Here is our target, a bacterial 7-carboxy-7-deazaguanine synthase: MLKVVEIFYSIQGEGTQVGVPSIFIRLHGCNLSCSFCDEELHKGAYEELSFEAVLERIQTYLSMNVIITGGEPTLYDLRDFIAFLQGHGYFVAVETNGFRFSHIANANWITYSPKEWNHIAQEGFHEVKFVVGKNAPLEKILEFKSDKPIFIQPQNESDKPNFENVAFCVEFVKKYPRFILSVQLHKFLGVE

And here is the 64-residue minibinder we started from: MDWADFLKDPANREEYDRLMQELEEIFAALEKGSPEEREEAKAQLFRNSRQYSQLVQAYLRAQQ

The two are predicted to dock like this:
Amino acid sequence: MLKVVEIFYSIQGEGTQVGVPSIFIRLHGCNLSCSFCDEELHKGAYEELSFEAVLERIQTYLSMNVIITGGEPTLYDLRDFIAFLQGHGYFVAVETNGFRFSHIANANWITYSPKEWNHIAQEGFHEVKFVVGKNAPLEKILEFKSDKPIFIQPQNESDKPNFENVAFCVEFVKKYPRFILSVQLHKFLGVE
Amino acid sequence: MDWADFLKDPANREEYDRLMQELEEIFAALEKGSPEEREEAKAQLFRNSRQYSQLVQAYLRAQQ
């Protein structure tokens, strides 16, 4: 059984797969209480759904690209669920703050967004995304090295862009070209 | 090989520079443009983001 906050069909707005039509499955709960969290729905109402109930809901959408998000999806051991979806032909991506990579190790794609700066994981992911606002620990970000894509993403408002942060991140990636800009496309287009 | 190394190839660098210049213009229009300019900039942002993603995917393929 999965604690599902919402299932919806939209455009991936971030990272390597930006612009790809995707099925979003938002799971309830998080291990962190971030002051700049741009998604508060993970704390609210949820349904308990079987794997089959989730499949029934998503089969009507035209994409085979699933994005598991939340809260923090790795609160749950998702390996059997991921394998179930993959067995039905889905490409399964997971967005995580890195709480427990072993719970999603069989995912097709793992986006790691570090939120705790004293211990940044060096493996277990396919891409890294640093959310950068006014108080971002730039020294820690600049020390991070990987041959995986490393995204710099402006910290935006929950429902609109923060153009000051956008301008800062554009200049940051121009200055440090090993970083890739991520724009949260959905914040600019008014999609979910 | 990291992203900066990938951009040392002149073809990749040229495409990256074009996308970034276009993106800066798009952001300016989204922030300060007329309603019509903002709507056009949204369409441009979507196309720019897809092309940017294609370049990132080329980077991933170059790593094997």

Every structure and binding effect you will meet here was computed; none was measured.

Let's walk around the site. The binder's second helix lay against a hydrophobic patch formed by the target's F163, V166, V170, V183 and F188. Its third helix ran from the target's L185 and L189, past the T16 to G19 loop, to W109, D147 and P149. Its first helix touched the target's P177, R178 and I180. Each design edited the best sequence so far, which I'll call the baseline.

## Design 1: Q57K and L60I

Following Q57K and L60I, the target was predicted to be bound better than by the starting sequence. The binder's Q57 had only grazed the target's T16 and Q17, whereas lysine rested against T16. Isoleucine kept leucine's contacts with the target's W109 and P149 and also reached T16. A closer fit around that threonine may explain the gain, though neither edit can claim it alone. This became the baseline.

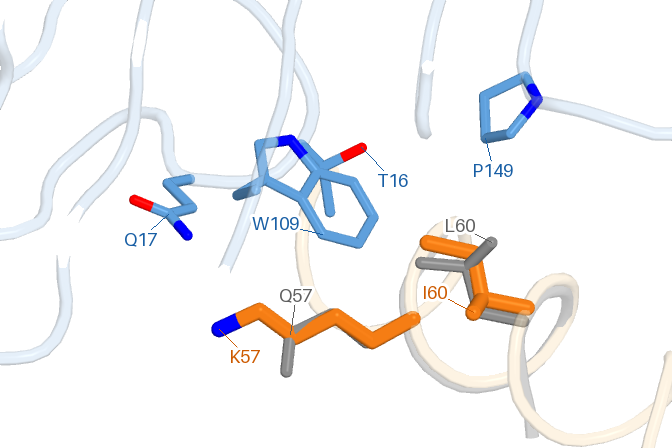
Q57K and L60I beside the target's T16, Q17, W109 and P149, with old side chains gray, new ones orange and target residues blue. Only one of the repeated predictions is pictured each time, with dashes for its possible hydrogen bonds; a bond that most other predictions lack is treated as absent in the text.

## Design 2: F27N and L30Y

The modelled interaction between the target and the F27N, L30Y variant suffered badly. In the second helix, F27 had nestled among the target's V166, V170, V183 and F188; small, polar asparagine merely skimmed the patch. Y30 kept leucine's contacts and added a hydrogen bond to the target's F188 backbone, but that apparently could not make up for the missing ring.

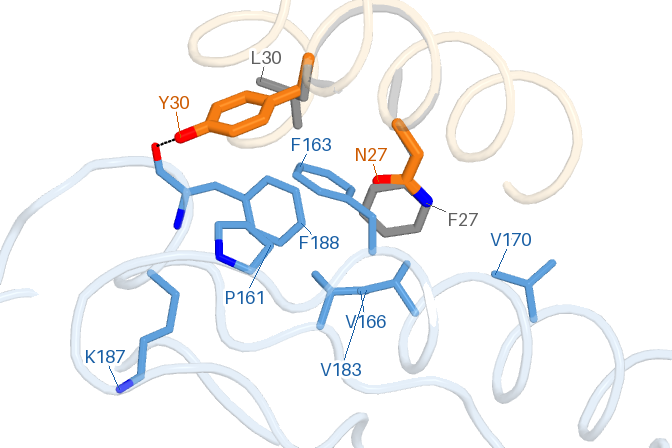
F27N and L30Y against the target's F163, V166, V170, V183 and F188.

## Design 3: M1F and Y59F

The M1F, Y59F variant was expected to bind about as well as the baseline. The binder's first residue hardly met the target in either form. At position 59, removing the hydroxyl cost a hydrogen bond to the target's D147 backbone, while the ring stayed on P149. That bond therefore looked dispensable. We kept the baseline.

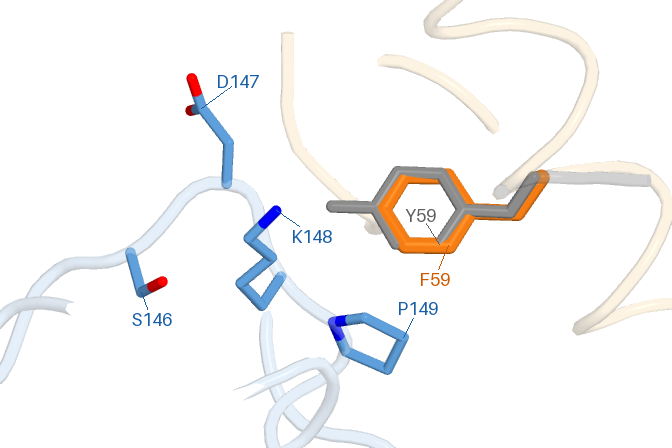
Y59F near the target's D147 and P149.

## Design 4: L7F and S49T

With L7F and S49T, predicted binding was worse than the baseline's. The binder's position 7 stayed at the fringe, and threonine added the target's L185 to serine's contact with V18. Farther along, however, the binder's V56 lost the target's T16 and P149, and Y59 lost its hydrogen bond. Perhaps the added bulk nudged the third helix.

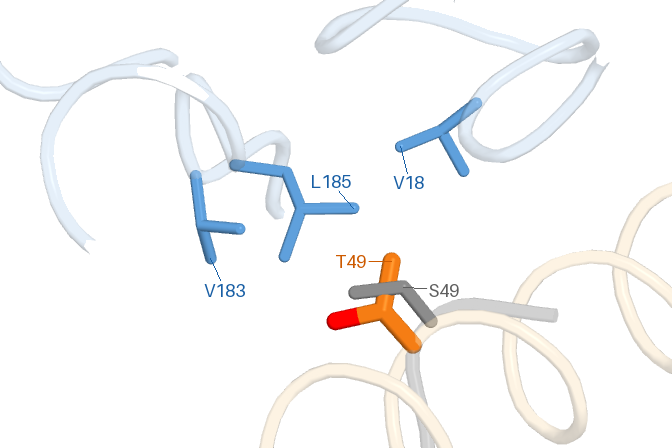
S49T beside the target's V18, V183 and L185.

## Design 5: L23M and E31R

The computed interaction was essentially unaffected by L23M and E31R. Methionine reached the target's L181, which leucine had only brushed. Arginine leaned on the target's F163 just as glutamate had, suggesting that the side chain's carbon stem mattered there more than its charge. Neither edit was kept.

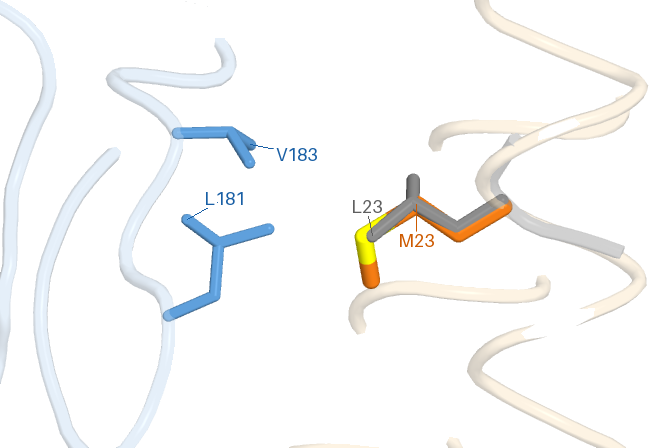
L23M near the target's L181 and V183.

## Design 6: Y59N and I60M

The Y59N, I60M variant was expected to bind far less tightly than the baseline. Asparagine gave up both of tyrosine's contacts, with the target's D147 and P149. Methionine still touched the target's W109 and P149 but let go of T16. Since phenylalanine had been tolerated at 59, losing the ring was my leading suspect.

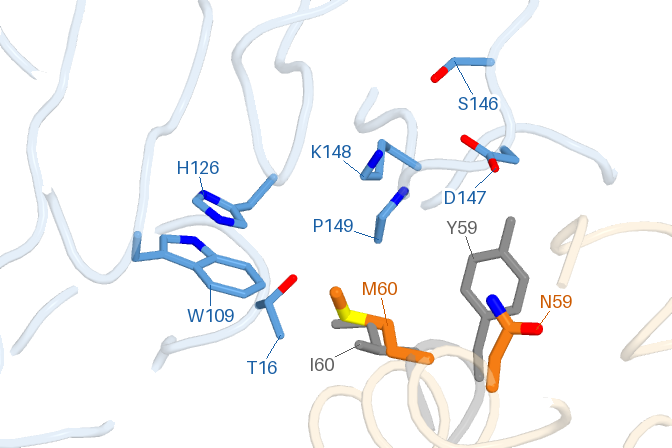
Y59N and I60M among the target's T16, W109, D147 and P149.

## Design 7: E31I and L45I

Following E31I and L45I, the target was predicted to be bound about as well as before. I31 still met the target's F163, and I45, in the third helix, preserved leucine's contacts with the target's L185 and F188. Exchanging one branched hydrophobic residue for another seemed acceptable at 45. The baseline stayed.

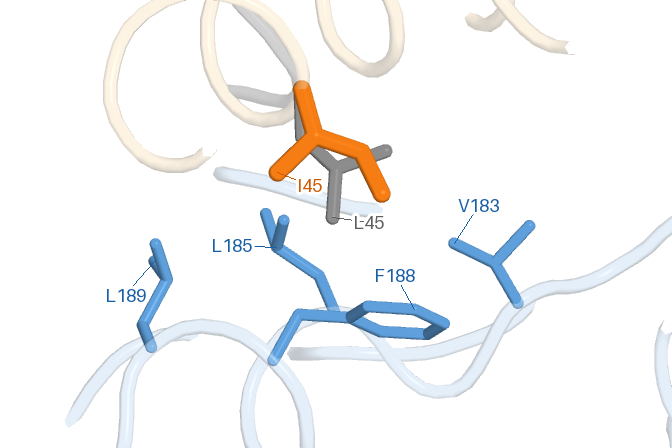
L45I against the target's L185 and F188.

## Design 8: L45K and I60A

The modelled interaction suffered heavily with L45K and I60A. Lysine left the target's L185 and F188 and only glanced off Q184 and K187; a charged group is a poor partner for a greasy surface. Alanine was too short to reach the target's W109 and P149. Hydrophobic contact was lost at both positions, and either could have been responsible.

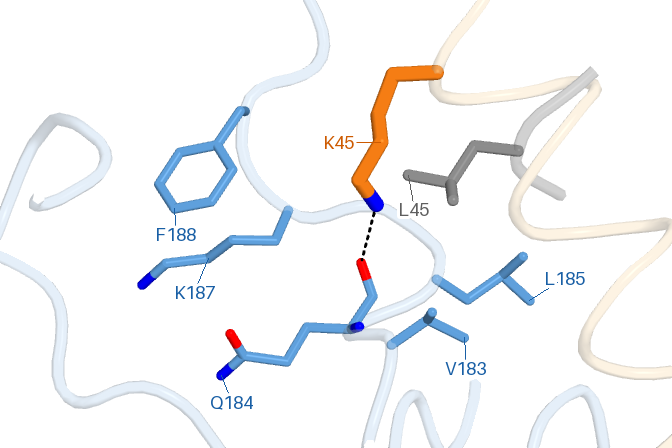
L45K near the target's Q184, L185, K187 and F188.

## Design 9: S53T and V56Y

The S53T, V56Y variant was predicted to bind much less tightly than the baseline. Threonine lost serine's hydrogen bond to the target's T16 backbone. Tyrosine made its own hydrogen bond to T16 and reached the target's F151, but gave up P149, while the binder's K57 slipped off T16. I would infer that this stretch had little room for larger side chains.

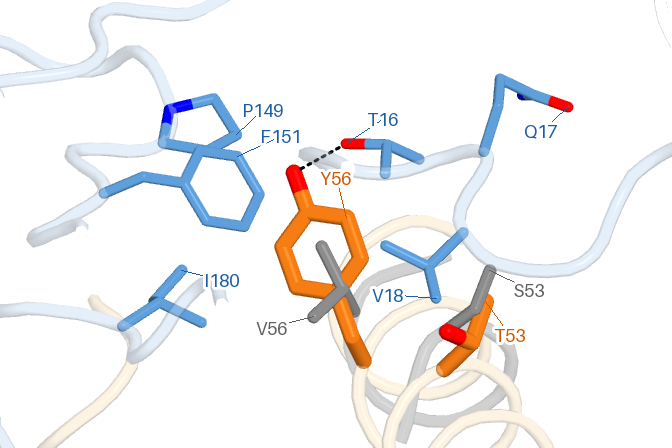
S53T and V56Y around the target's T16, V18, P149, F151 and I180.

## Design 10: A4K and F46Y

After A4K and F46Y, predicted binding was about level with the baseline. Lysine touched the target's P177 and R178, as alanine had. Tyrosine kept phenylalanine's contact with the target's L185 and hydrogen-bonded to the G19 backbone. Notice that a new bond need not pay, since a hydroxyl gives up water to make it. We kept neither edit.

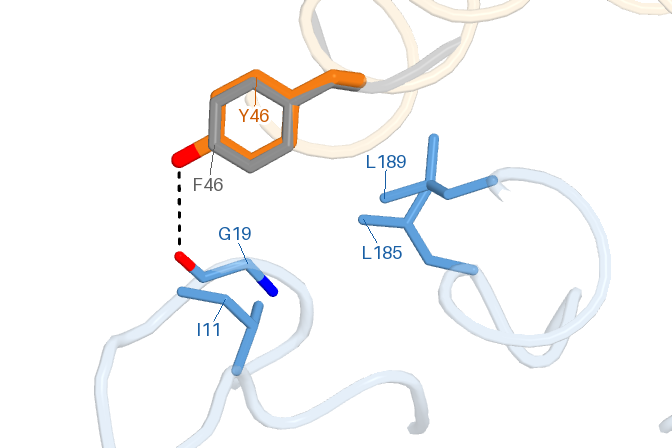
F46Y beside the target's G19 and L185.

## Design 11: K57R and Q63E

The computed interaction between the target and the K57R, Q63E variant weakened. Arginine traded lysine's packing against the target's T16 for a hydrogen bond to its backbone. The binder's Q63 had bonded to the target's D147 backbone, but glutamate made no lasting contact. It lacks the amide's hydrogen-bond donor and may also have been repelled by the aspartate.

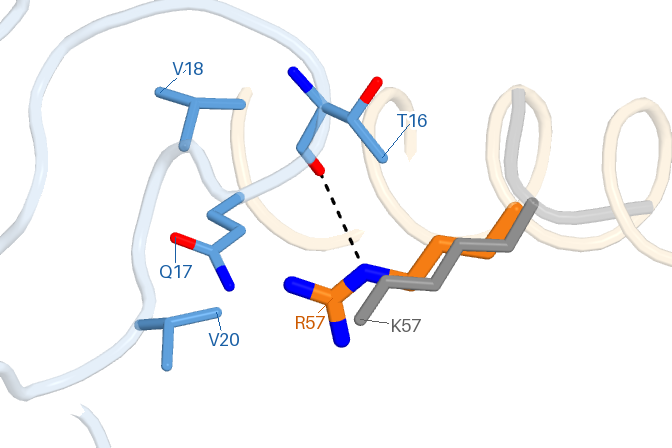
K57R near the target's T16, Q17 and V18.

## Design 12: L23E and E24L

The L23E, E24L variant was expected to bind about as well as the baseline. The binder's position 23 remained marginal. Leucine at 24 kept the contact with the target's V170, but removed both a salt bridge to K174 and a like-charge encounter with E171, changes that may have cancelled. The binder's Y52 also lost its target contacts. The baseline stood.

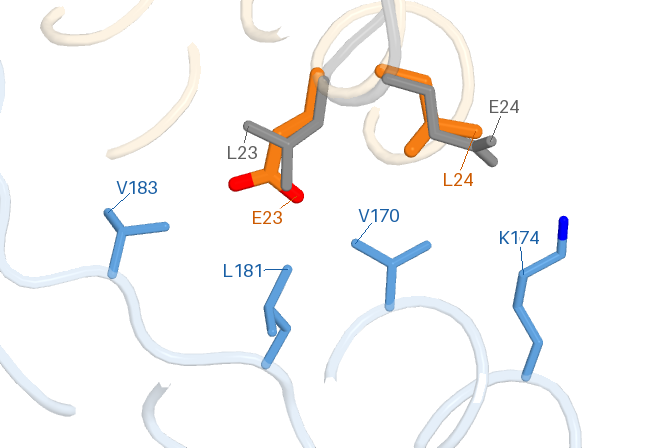
L23E and E24L facing the target's V170, K174, L181 and V183.

## Design 13: F46M and Y59N

Following F46M and Y59N, the target was predicted to be bound far worse. Methionine only brushed the target's L185, where phenylalanine had sat firmly, and N59 again lost the target's D147 and P149. Y59N had now accompanied a large drop with different partner edits, which strengthened the case for a ring at 59 and left methionine's share uncertain.

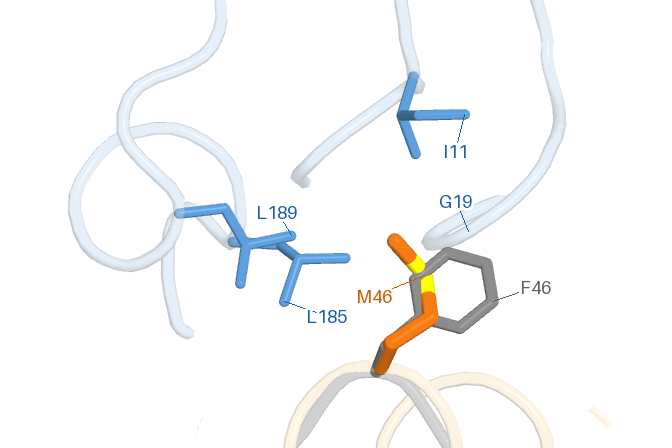
F46M near the target's I11, G19, L185 and L189.

## Design 14: E24F and V56G

The modelled interaction deteriorated sharply with E24F and V56G. Neither new residue held any steady contact with the target. Valine had bridged the target's T16, P149 and I180; glycine has no side chain to do that, and it also destabilizes helices. Losing the salt bridge at 24 had been tolerated earlier, so I suspected position 56 more.

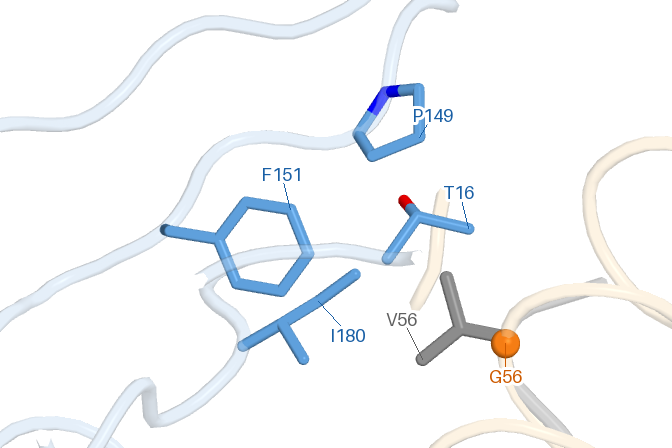
V56G by the target's T16, P149, F151 and I180.

## Design 15: F27I and L45P

The F27I, L45P variant was expected to bind far less tightly than the baseline. Isoleucine touched the target's F163 and V166 but missed V170, V183 and F188, so it covered less than the ring had. Proline kept the target's F188, lost L185 and probably strained the binder's third helix. Both edits plausibly hurt.

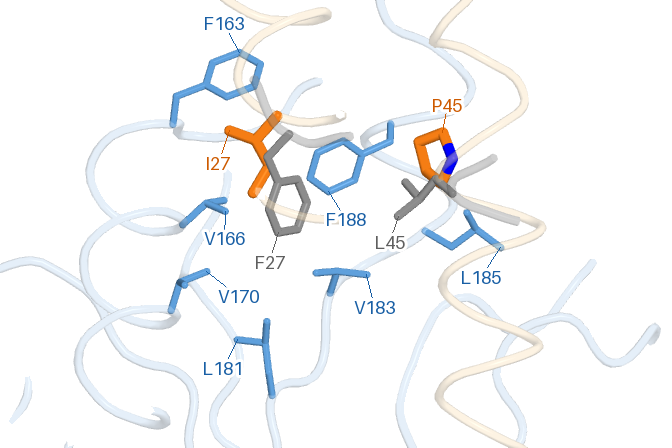
F27I and L45P against the target's F163, V166, V170, V183, L185 and F188.

## Design 16: Y59F and I60L

With Y59F and I60L, predicted binding matched the baseline's closely. Phenylalanine again stayed on the target's P149 without the hydrogen bond. Leucine retained the target's W109 and P149 but lost T16. Because this reversed L60I at no apparent cost, it hinted that K57 had contributed more to the earlier gain. We left the baseline alone.

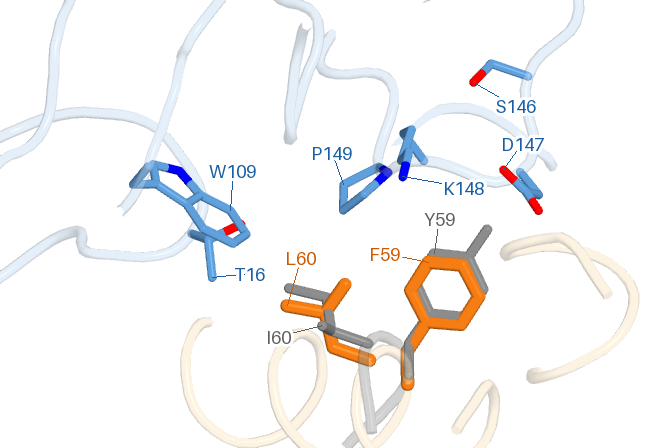
Y59F and I60L near the target's T16, W109, D147 and P149.

## Design 17: Y52V and Q63N

The computed interaction between the target and the Y52V, Q63N variant benefited. Valine abandoned tyrosine's contact with the target's I180 and its hydrogen bond to the L181 backbone. Asparagine preserved the bond to the target's D147. Elsewhere, the binder's F27 gained the target's L181, R50 bonded to the V18 backbone, and I60 left T16. Removing a bulky residue may have let the helices settle, but the contacts don't clearly explain the gain. This became the baseline.

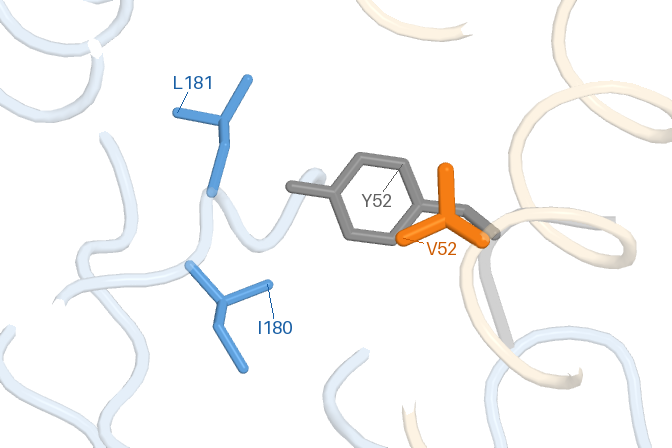
Y52V beside the target's I180 and L181.

## Design 18: L30V and F46I

The L30V, F46I variant was expected to bind about as well as that new baseline. Valine kept leucine's contacts with the target's F163 and F188. Isoleucine exchanged the target's G19 and L185 for L189, and the binder's R50 shifted its hydrogen bond from V18 to G19. Both positions seemed to accept smaller hydrophobic residues. Neither edit was kept.

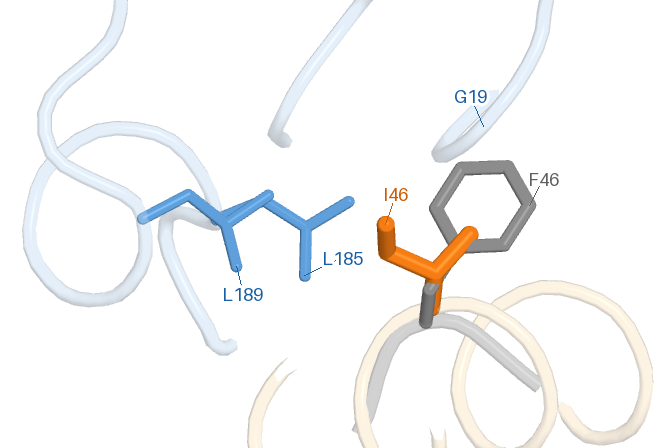
F46I near the target's G19, L185 and L189.

## What the target wanted

The best sequence was design 17, carrying Y52V, Q57K, L60I and Q63N, and it was predicted to bind far better than the start: MDWADFLKDPANREEYDRLMQELEEIFAALEKGSPEEREEAKAQLFRNSRQVSQLVKAYIRANQ

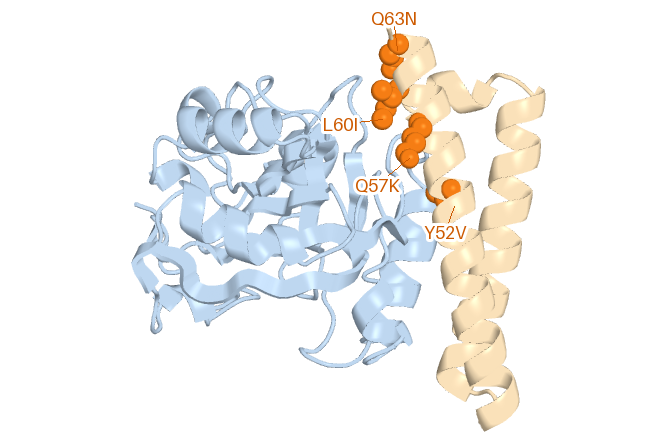
The final complex, with the target pale blue, the binder pale orange and the side chains changed from the start as orange spheres.

So what should you take away? The edits came in pairs, so each preference is an inference. The predictions favored phenylalanine at binder position 27, in the target's patch around V170 and F188, and leucine or isoleucine at 45, against L185 and F188. Along the third helix, they favored small residues at 49 and 53, valine at 56, lysine at 57, an aromatic ring at 59 on the target's P149, and leucine or isoleucine at 60 against W109. The best design paired a small residue at 52 with an amide at 63 for the target's D147 backbone. Binder positions 23, 24, 30, 31 and 46 looked more forgiving.

The predictions argued against shrinking the side chains at 27, 59 or 60, putting charge or proline at 45, using glycine or a large ring at 56, and placing an acid at 63. Throughout, well-fitted hydrophobic contact appeared to count for more than an extra hydrogen bond.